The target is UPF0434 protein CMM24_07840, with this sequence: MPDTNDKSFSKPSDKASNSEQSVVDPKLLDILVCPLSKTPLVYDKKANELISKSAGLAFPIRNGVPILLVDEARQLDEFK

The starting antibody Fv, numbered sequentially along its heavy chain (HC) and light chain (LC), is: VH: QVQLQESGPGLVKPSQTLSLTCSFSGFSLDDDSVEVGWIRQPSGKGLEWLAYINYFDITYYNPSLKSRLTISKDTSKNQVSLKITSVTAADTAVYFCARLVQRVAVYWGQGTLVTVSS VL: DIQMTQSTSSLSASVGDRVTITCRASQRIYKFLAWYQQKPGKAVKLLIYYASRLASGVPSRFSGSGSGTDYTLTISSLQQEDFATYFCQQYLSTSFTFGQGTKLEIK

The two are predicted to dock like this:
């Protein structure tokens, strides 16, 4: 039985994580391009990532901020 | 499966425009992941990247060849073309087209020889 | 432009040898490097992408490694069919460039 004394908490860790992943401004997505290929990025809500299909990279989003750095990007697993 | 075939004039005179066509099957230019490029190789020498074009019609050119290159695509014919203006003997080479996946040339044509000669 | 240098233009080795081909970039390329094999009369074949990932259908005796500016292609046990010219290529920038190639002769 969780203690309701901390009302702000009954789902704070879950809430904080989810709300931050959901805070990407859609208008920002319209102007962002891949730093390598200069092509549009695709937002993956499930992974909370920005996908460059042309470069084969997934860029992280942290605290609602896209991190468009090659050092931080995940390589996509397989050619499509 | 995926196949690419270059088509070109064989012989071109200096100062003329060289036109090349890449025809392909096993994929469509309508697919949002498809990119196609051109590479050349002078006899006995290395490979030189020329140009590529992506699904969004964004084009990329070898900067040392500047404004002499034009790459274009015709989705209805499933073809990509390259033009090189004001050719000289230095443009004599085997010309390859390739399908790019994640900007890597995964599928190559067999190449077509173009000779620039007066 | 990012220049790619393959300092060895020709290399001789025997079947069964371990062979290493090197490639150096003029600046860091963050592993955006591919290796290609060219044989006379055949289409050029992709071997390695992202410096170390093996392309589909490529024998496991081929491997790639490196980071920063220095990259290598290794053939762990050379076979007769590996006689070819090998090219590295950077694809960090939109201005792709190749190394000059290394011709591997088997003897």

All structures and rankings here come from computed predictions of the interface, not from measurements.

## Round 1: HC Arg103→Tyr

This CDR-H3 mutation ranks far worse than the start, which remains the working design. The arginine lies against target Leu36, Ser37 and Ser54, and shares a backbone-to-backbone hydrogen bond with Ser54. The tyrosine variant cannot be placed reliably, but a rigid ring may fit poorly where a long, flexible side chain lies.

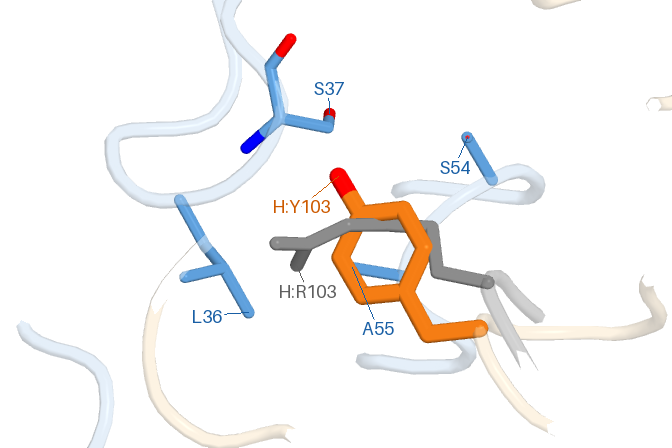
HC Arg103→Tyr near target Leu36, Ser37 and Ser54, with the old side chain gray, the new one orange and target residues blue. Dashes in these pictures mark polar contacts in a single prediction; the text goes by what most predictions agree on, which may be fewer bonds.

## Round 2: HC Gln102→Leu

Leucine here is predicted to destabilize the complex and is dropped. The glutamine rests against target Gly56 and Phe79. Leucine gives no dependable model, though the loss of a polar tip able to form hydrogen bonds is a plausible cause.

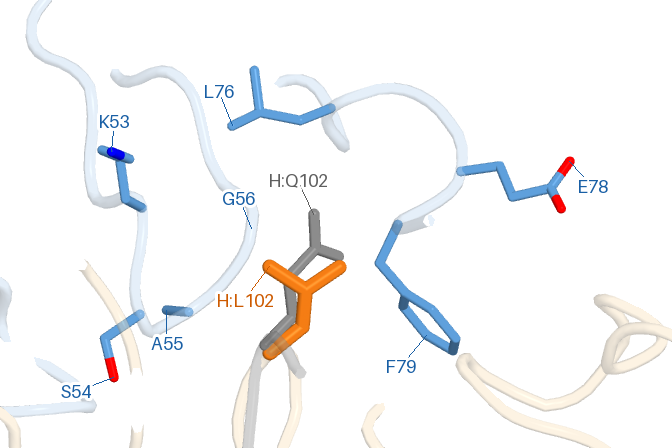
HC Gln102→Leu beside target Gly56, Glu78 and Phe79.

## Round 3: HC Asp32→Tyr and HC Tyr60→Leu

Predicted affinity is far lower with this pair, and neither mutation is kept. HC Asp32 forms a salt bridge with target Lys53, while HC Tyr60 hydrogen-bonds to the backbone of target Ser37. The replacements lack the charge and the hydroxyl, respectively, but the variant's binding geometry is uncertain and their effects cannot be separated.

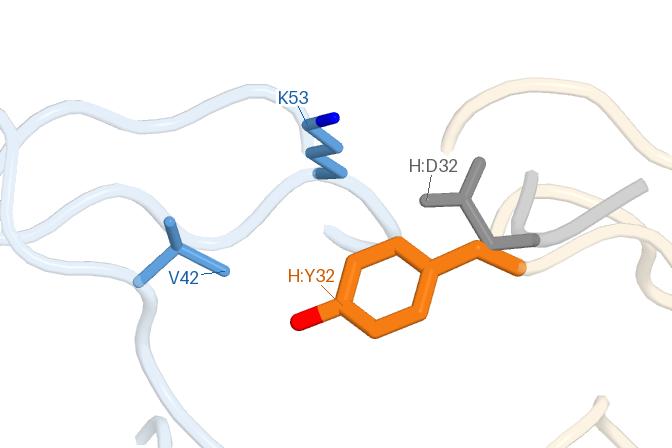
HC Asp32→Tyr with target Val42 and Lys53.

## Round 4: HC Ser33→Val

Valine ranks better and enters the working design. In CDR-H1, the serine has no consistent target partner, whereas valine packs against target Lys53, plausibly along the hydrocarbon part of its side chain. Elsewhere, HC Tyr55 gains contact with target Thr39 and Ser54, and HC Gln102 hydrogen-bonds to target Gln75, so some of the benefit may be indirect.

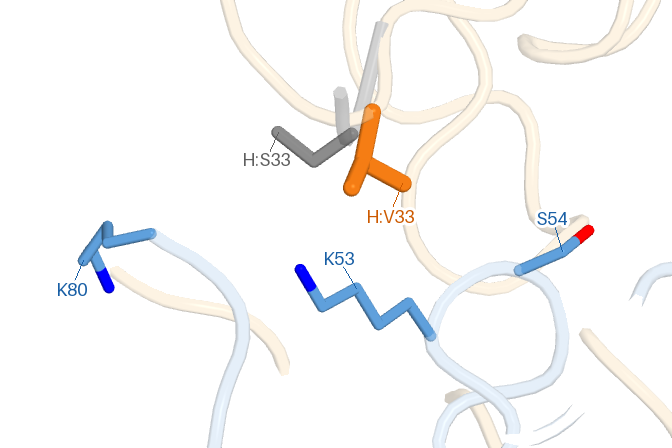
HC Ser33→Val near target Lys53, Ser54 and Lys80.

## Round 5: HC Tyr60→Phe and LC Arg53→Asn

Together these mutations are predicted to stabilize the complex, and both are carried forward. In CDR-H2, removing the hydroxyl trades a hydrogen bond to the target Ser37 backbone for packing against target Lys38. In CDR-L2, arginine touches target Gln75 and hydrogen-bonds to the target Leu76 backbone, while asparagine has no lasting contact in this model.

HC Asn54 also meets target Thr39 and LC Thr94 meets target Lys38, although HC Gln102 loses its bond to target Gln75. The added packing may outweigh the lost hydrogen bonds, but neither mutation can take the credit alone.

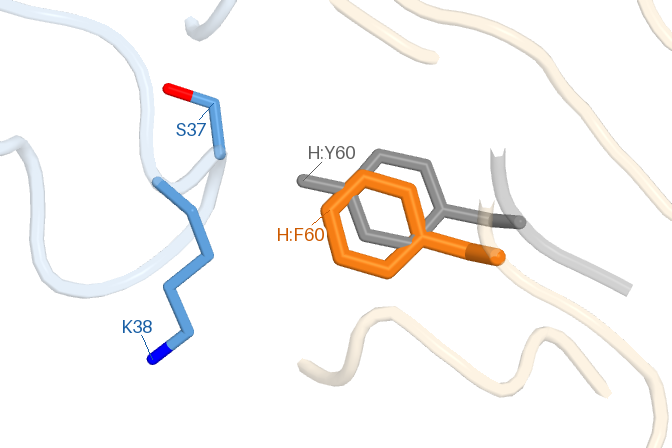
HC Tyr60→Phe next to target Ser37 and Lys38.

## Round 6: HC Val106→Ala

Predicted affinity is higher with alanine, which joins the working design. Both side chains touch target Phe79, so the contacts alone do not explain the gain. A smaller residue may give that ring more room to settle against CDR-H3.

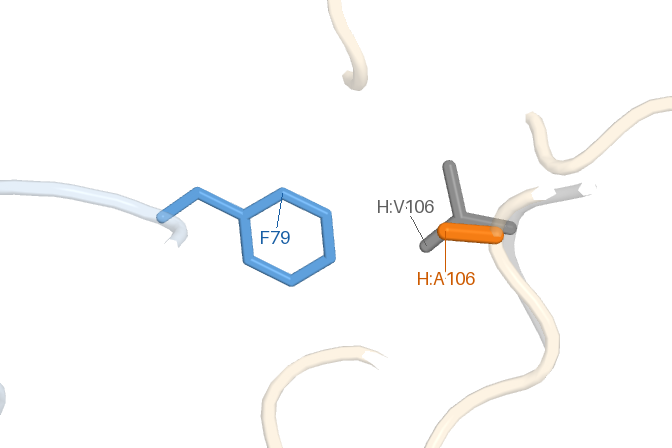
HC Val106→Ala beside target Phe79.

## Round 7: LC Tyr49→Met

The methionine variant ranks worse, so this framework position stays tyrosine. Either residue reaches target Phe79, but with methionine two other contacts of the working design disappear: HC Val101 against target Lys80, and a hydrogen bond that LC Asn53 now makes to target Gln75. An aromatic neighbor may hold target Phe79 in place better than a flexible chain does.

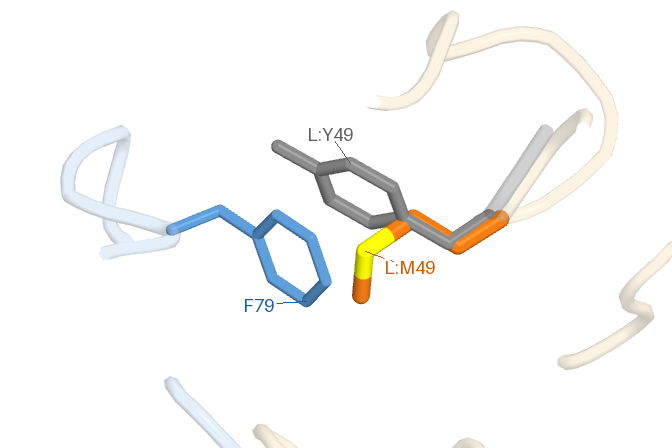
LC Tyr49→Met with target Phe79.

## Round 8: HC Gln102→Arg

Arginine leaves predicted affinity about the same and is not adopted. In the working design, glutamine lies against target Ala55, Gly56 and Phe79 and hydrogen-bonds to the target Glu78 backbone. Arginine keeps these contacts and adds bonds to target Gln75 and the backbones of target Gly56 and Leu76, while LC Asn53 loses its bond to Gln75. That loss, or the cost of burying a charge, may offset the additions.

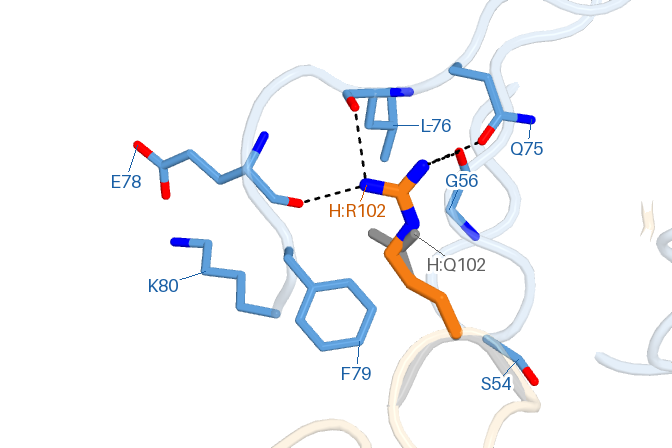
HC Gln102→Arg among target Gly56, Gln75, Leu76, Glu78 and Phe79.

## Round 9: HC Glu35→Ala

This mutation is predicted to destabilize the complex greatly, and glutamate stays. Its carboxylate accepts a hydrogen bond from target Ser54, whereas alanine makes no regular contact. The salt bridge from HC Asp32 to target Lys53 also goes, as do the contacts of HC Asn54 with target Ser37 and Thr39. HC Glu35 therefore seems to anchor the surrounding interface.

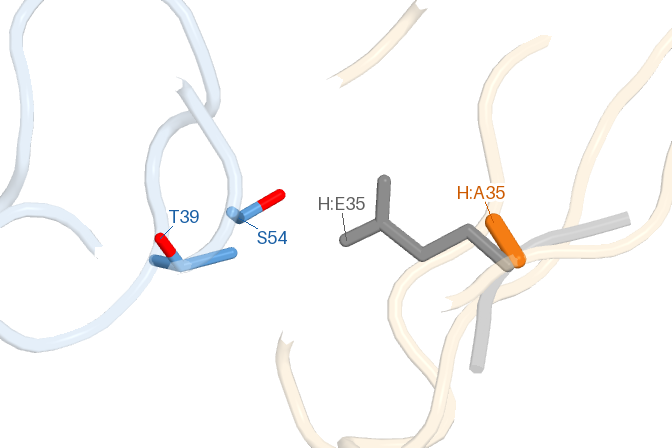
HC Glu35→Ala near target Thr39 and Ser54.

## Round 10: HC Glu35→Pro

Proline ranks far worse than the working design and is discarded. No trustworthy complex emerges, but like alanine it lacks the carboxylate that bonds to target Ser54, which is the simplest explanation for both results. Its ring may also strain the backbone.

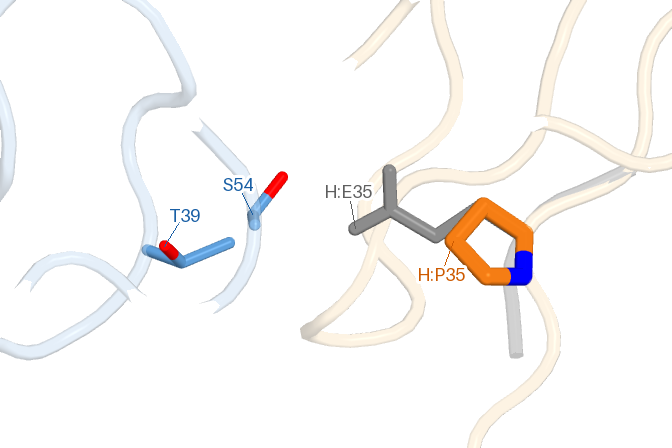
HC Glu35→Pro, overlaid on the earlier design's pose, with target Thr39 and Ser54.

## Round 11: LC Tyr50→Ala

The ranking is essentially unchanged, and the working design keeps tyrosine. This CDR-L2 ring leans on target Gln75, which alanine only grazes. Since so much side chain can go without a clear penalty, the contact probably contributes little.

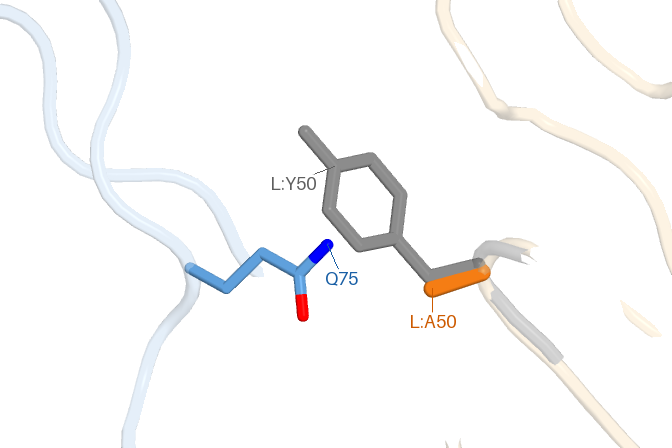
LC Tyr50→Ala beside target Gln75.

## Round 12: HC Val104→Met

With methionine, predicted affinity is lower, so valine remains. Both touch target Phe79, but the variant loses the HC Val101 contact with target Lys80 and the hydrogen bonds from HC Gln102 to target Glu78 and LC Asn53 to target Gln75. The longer side chain may nudge the target's C-terminal stretch out of position.

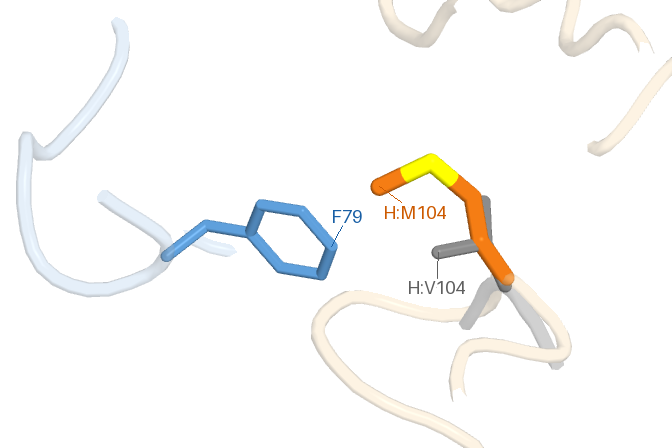
HC Val104→Met next to target Phe79.

## Round 13: HC Tyr55→Asn and HC Gln102→Gly

This pair ranks far worse and is set aside. Asparagine gives up the tyrosine's packing against target Thr39 and Ser54. Glycine loses the bond to target Glu78 and only brushes the glutamine's other partners. HC Asn54 also lets go of target Ser37 and Thr39, and HC Arg103 stops packing against target Ser54. Thinning two loops at once probably costs too much contact, though each mutation's share is unknown.

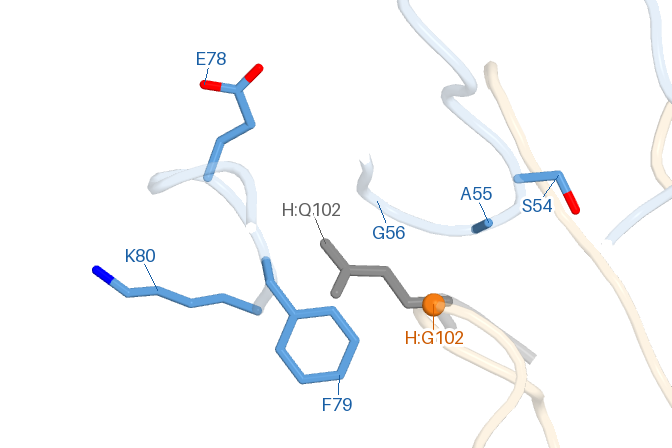
HC Gln102→Gly near target Ala55, Gly56, Glu78 and Phe79.

## Round 14: LC Leu92→Tyr

Predicted stability holds about level, and leucine is retained. Both side chains pack against target Leu36, suggesting that this CDR-L3 position accepts either aliphatic or aromatic bulk.

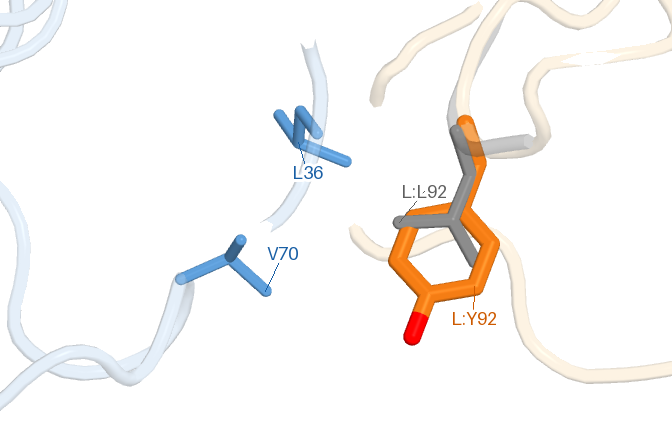
LC Leu92→Tyr with target Leu36 and Val70.

## Round 15: HC Gln102→Gly and LC Leu92→Gly

The two glycines are predicted to destabilize the complex and are not kept. HC Gly102 loses target Glu78 and Phe79, and LC Gly92 scarcely reaches target Leu36. Other contacts shift: HC Ile58 gains target Lys38, for example, while HC Arg103 loses its hydrogen bond to target Leu36 and its packing on target Ser37. Lost side-chain contact is a likely cause, but neither glycine is tested alone.

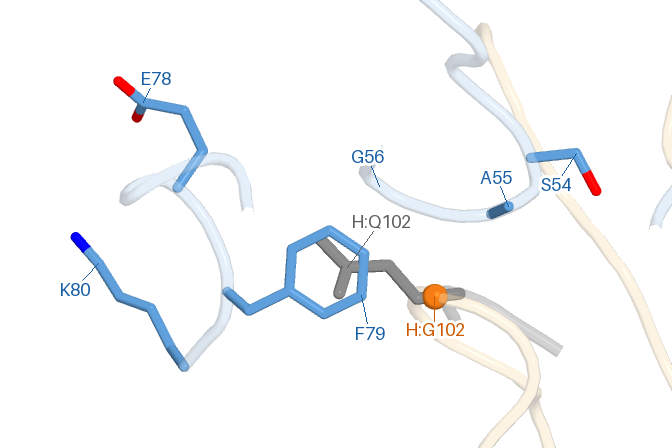
HC Gln102→Gly beside target Ser54, Gly56, Glu78 and Phe79.

## Round 16: LC Tyr30→Phe and LC Thr94→Ser

This variant ranks alongside the working design, which stays as it is. Phenylalanine preserves the packing against Val70 and Asp71 in a target helix, so the hydroxyl looks dispensable. Serine exchanges threonine's contact with target Lys38 for a hydrogen bond to the target Leu36 backbone, and LC Leu92 shifts from target Leu36 to Val70. These trades may simply balance.

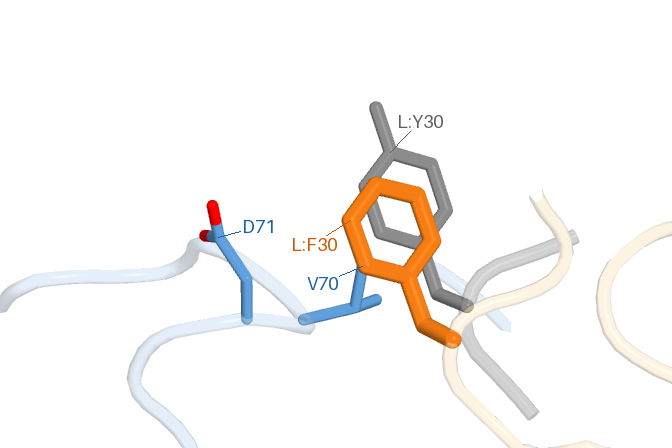
LC Tyr30→Phe next to target Val70 and Asp71.

## Round 17: HC Gln102→Lys

Lysine makes little difference to predicted affinity, so glutamine stays. It retains the contacts with target Ala55, Gly56, Glu78 and Phe79 and adds a bond to the target Leu76 backbone, while LC Asn53 again loses target Gln75. Taken with arginine, leucine and glycine, this suggests a need for a long side chain ending in a hydrogen-bond donor, charged or not.

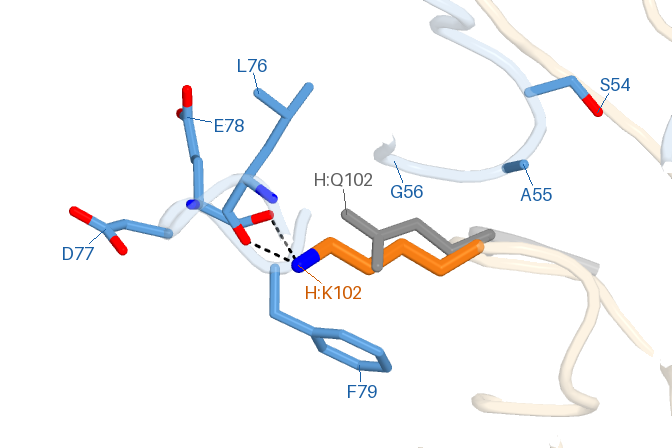
HC Gln102→Lys among target Gly56, Leu76, Glu78 and Phe79.

## The final design and the target's preferences

The best design carries HC Ser33→Val, HC Tyr60→Phe, HC Val106→Ala and LC Arg53→Asn. It ranks far better than the start, with a confidently predicted interface.

Its sequence is: VH: QVQLQESGPGLVKPSQTLSLTCSFSGFSLDDDVVEVGWIRQPSGKGLEWLAYINYFDITFYNPSLKSRLTISKDTSKNQVSLKITSVTAADTAVYFCARLVQRVAAYWGQGTLVTVSS VL: DIQMTQSTSSLSASVGDRVTITCRASQRIYKFLAWYQQKPGKAVKLLIYYASNLASGVPSRFSGSGSGTDYTLTISSLQQEDFATYFCQQYLSTSFTFGQGTKLEIK

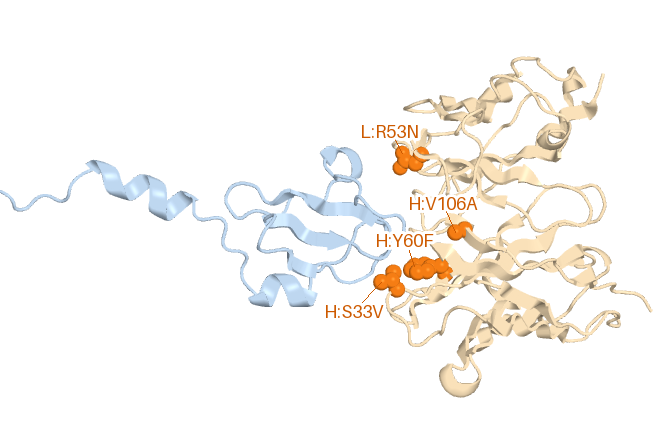
The whole final complex, with the target pale blue, the binder pale orange and side chains that differ from the start as orange spheres.

Around target Leu36–Pro40 and Lys53–Ala55, the predictions favor keeping HC Glu35 for its hydrogen bond to Ser54 and HC Arg103 for its reach across both loops. They also favor a small hydrophobic residue, HC Val33, against target Lys53. The acidic HC Asp32 and aromatic HC Tyr55 and HC Phe60 look useful here, but their support, like that for LC Asn53, comes only from paired mutations.

Around target Phe79, the predictions favor an aromatic LC Tyr49, compact side chains at HC 104 and 106, and a long hydrogen-bond donor at HC 102. LC 50 tolerates alanine, and LC 92 takes leucine or tyrosine.

The predictions argue against removing the HC Glu35 carboxylate, or placing tyrosine at HC 103, methionine at HC 104 or LC 49, or leucine and probably glycine at HC 102.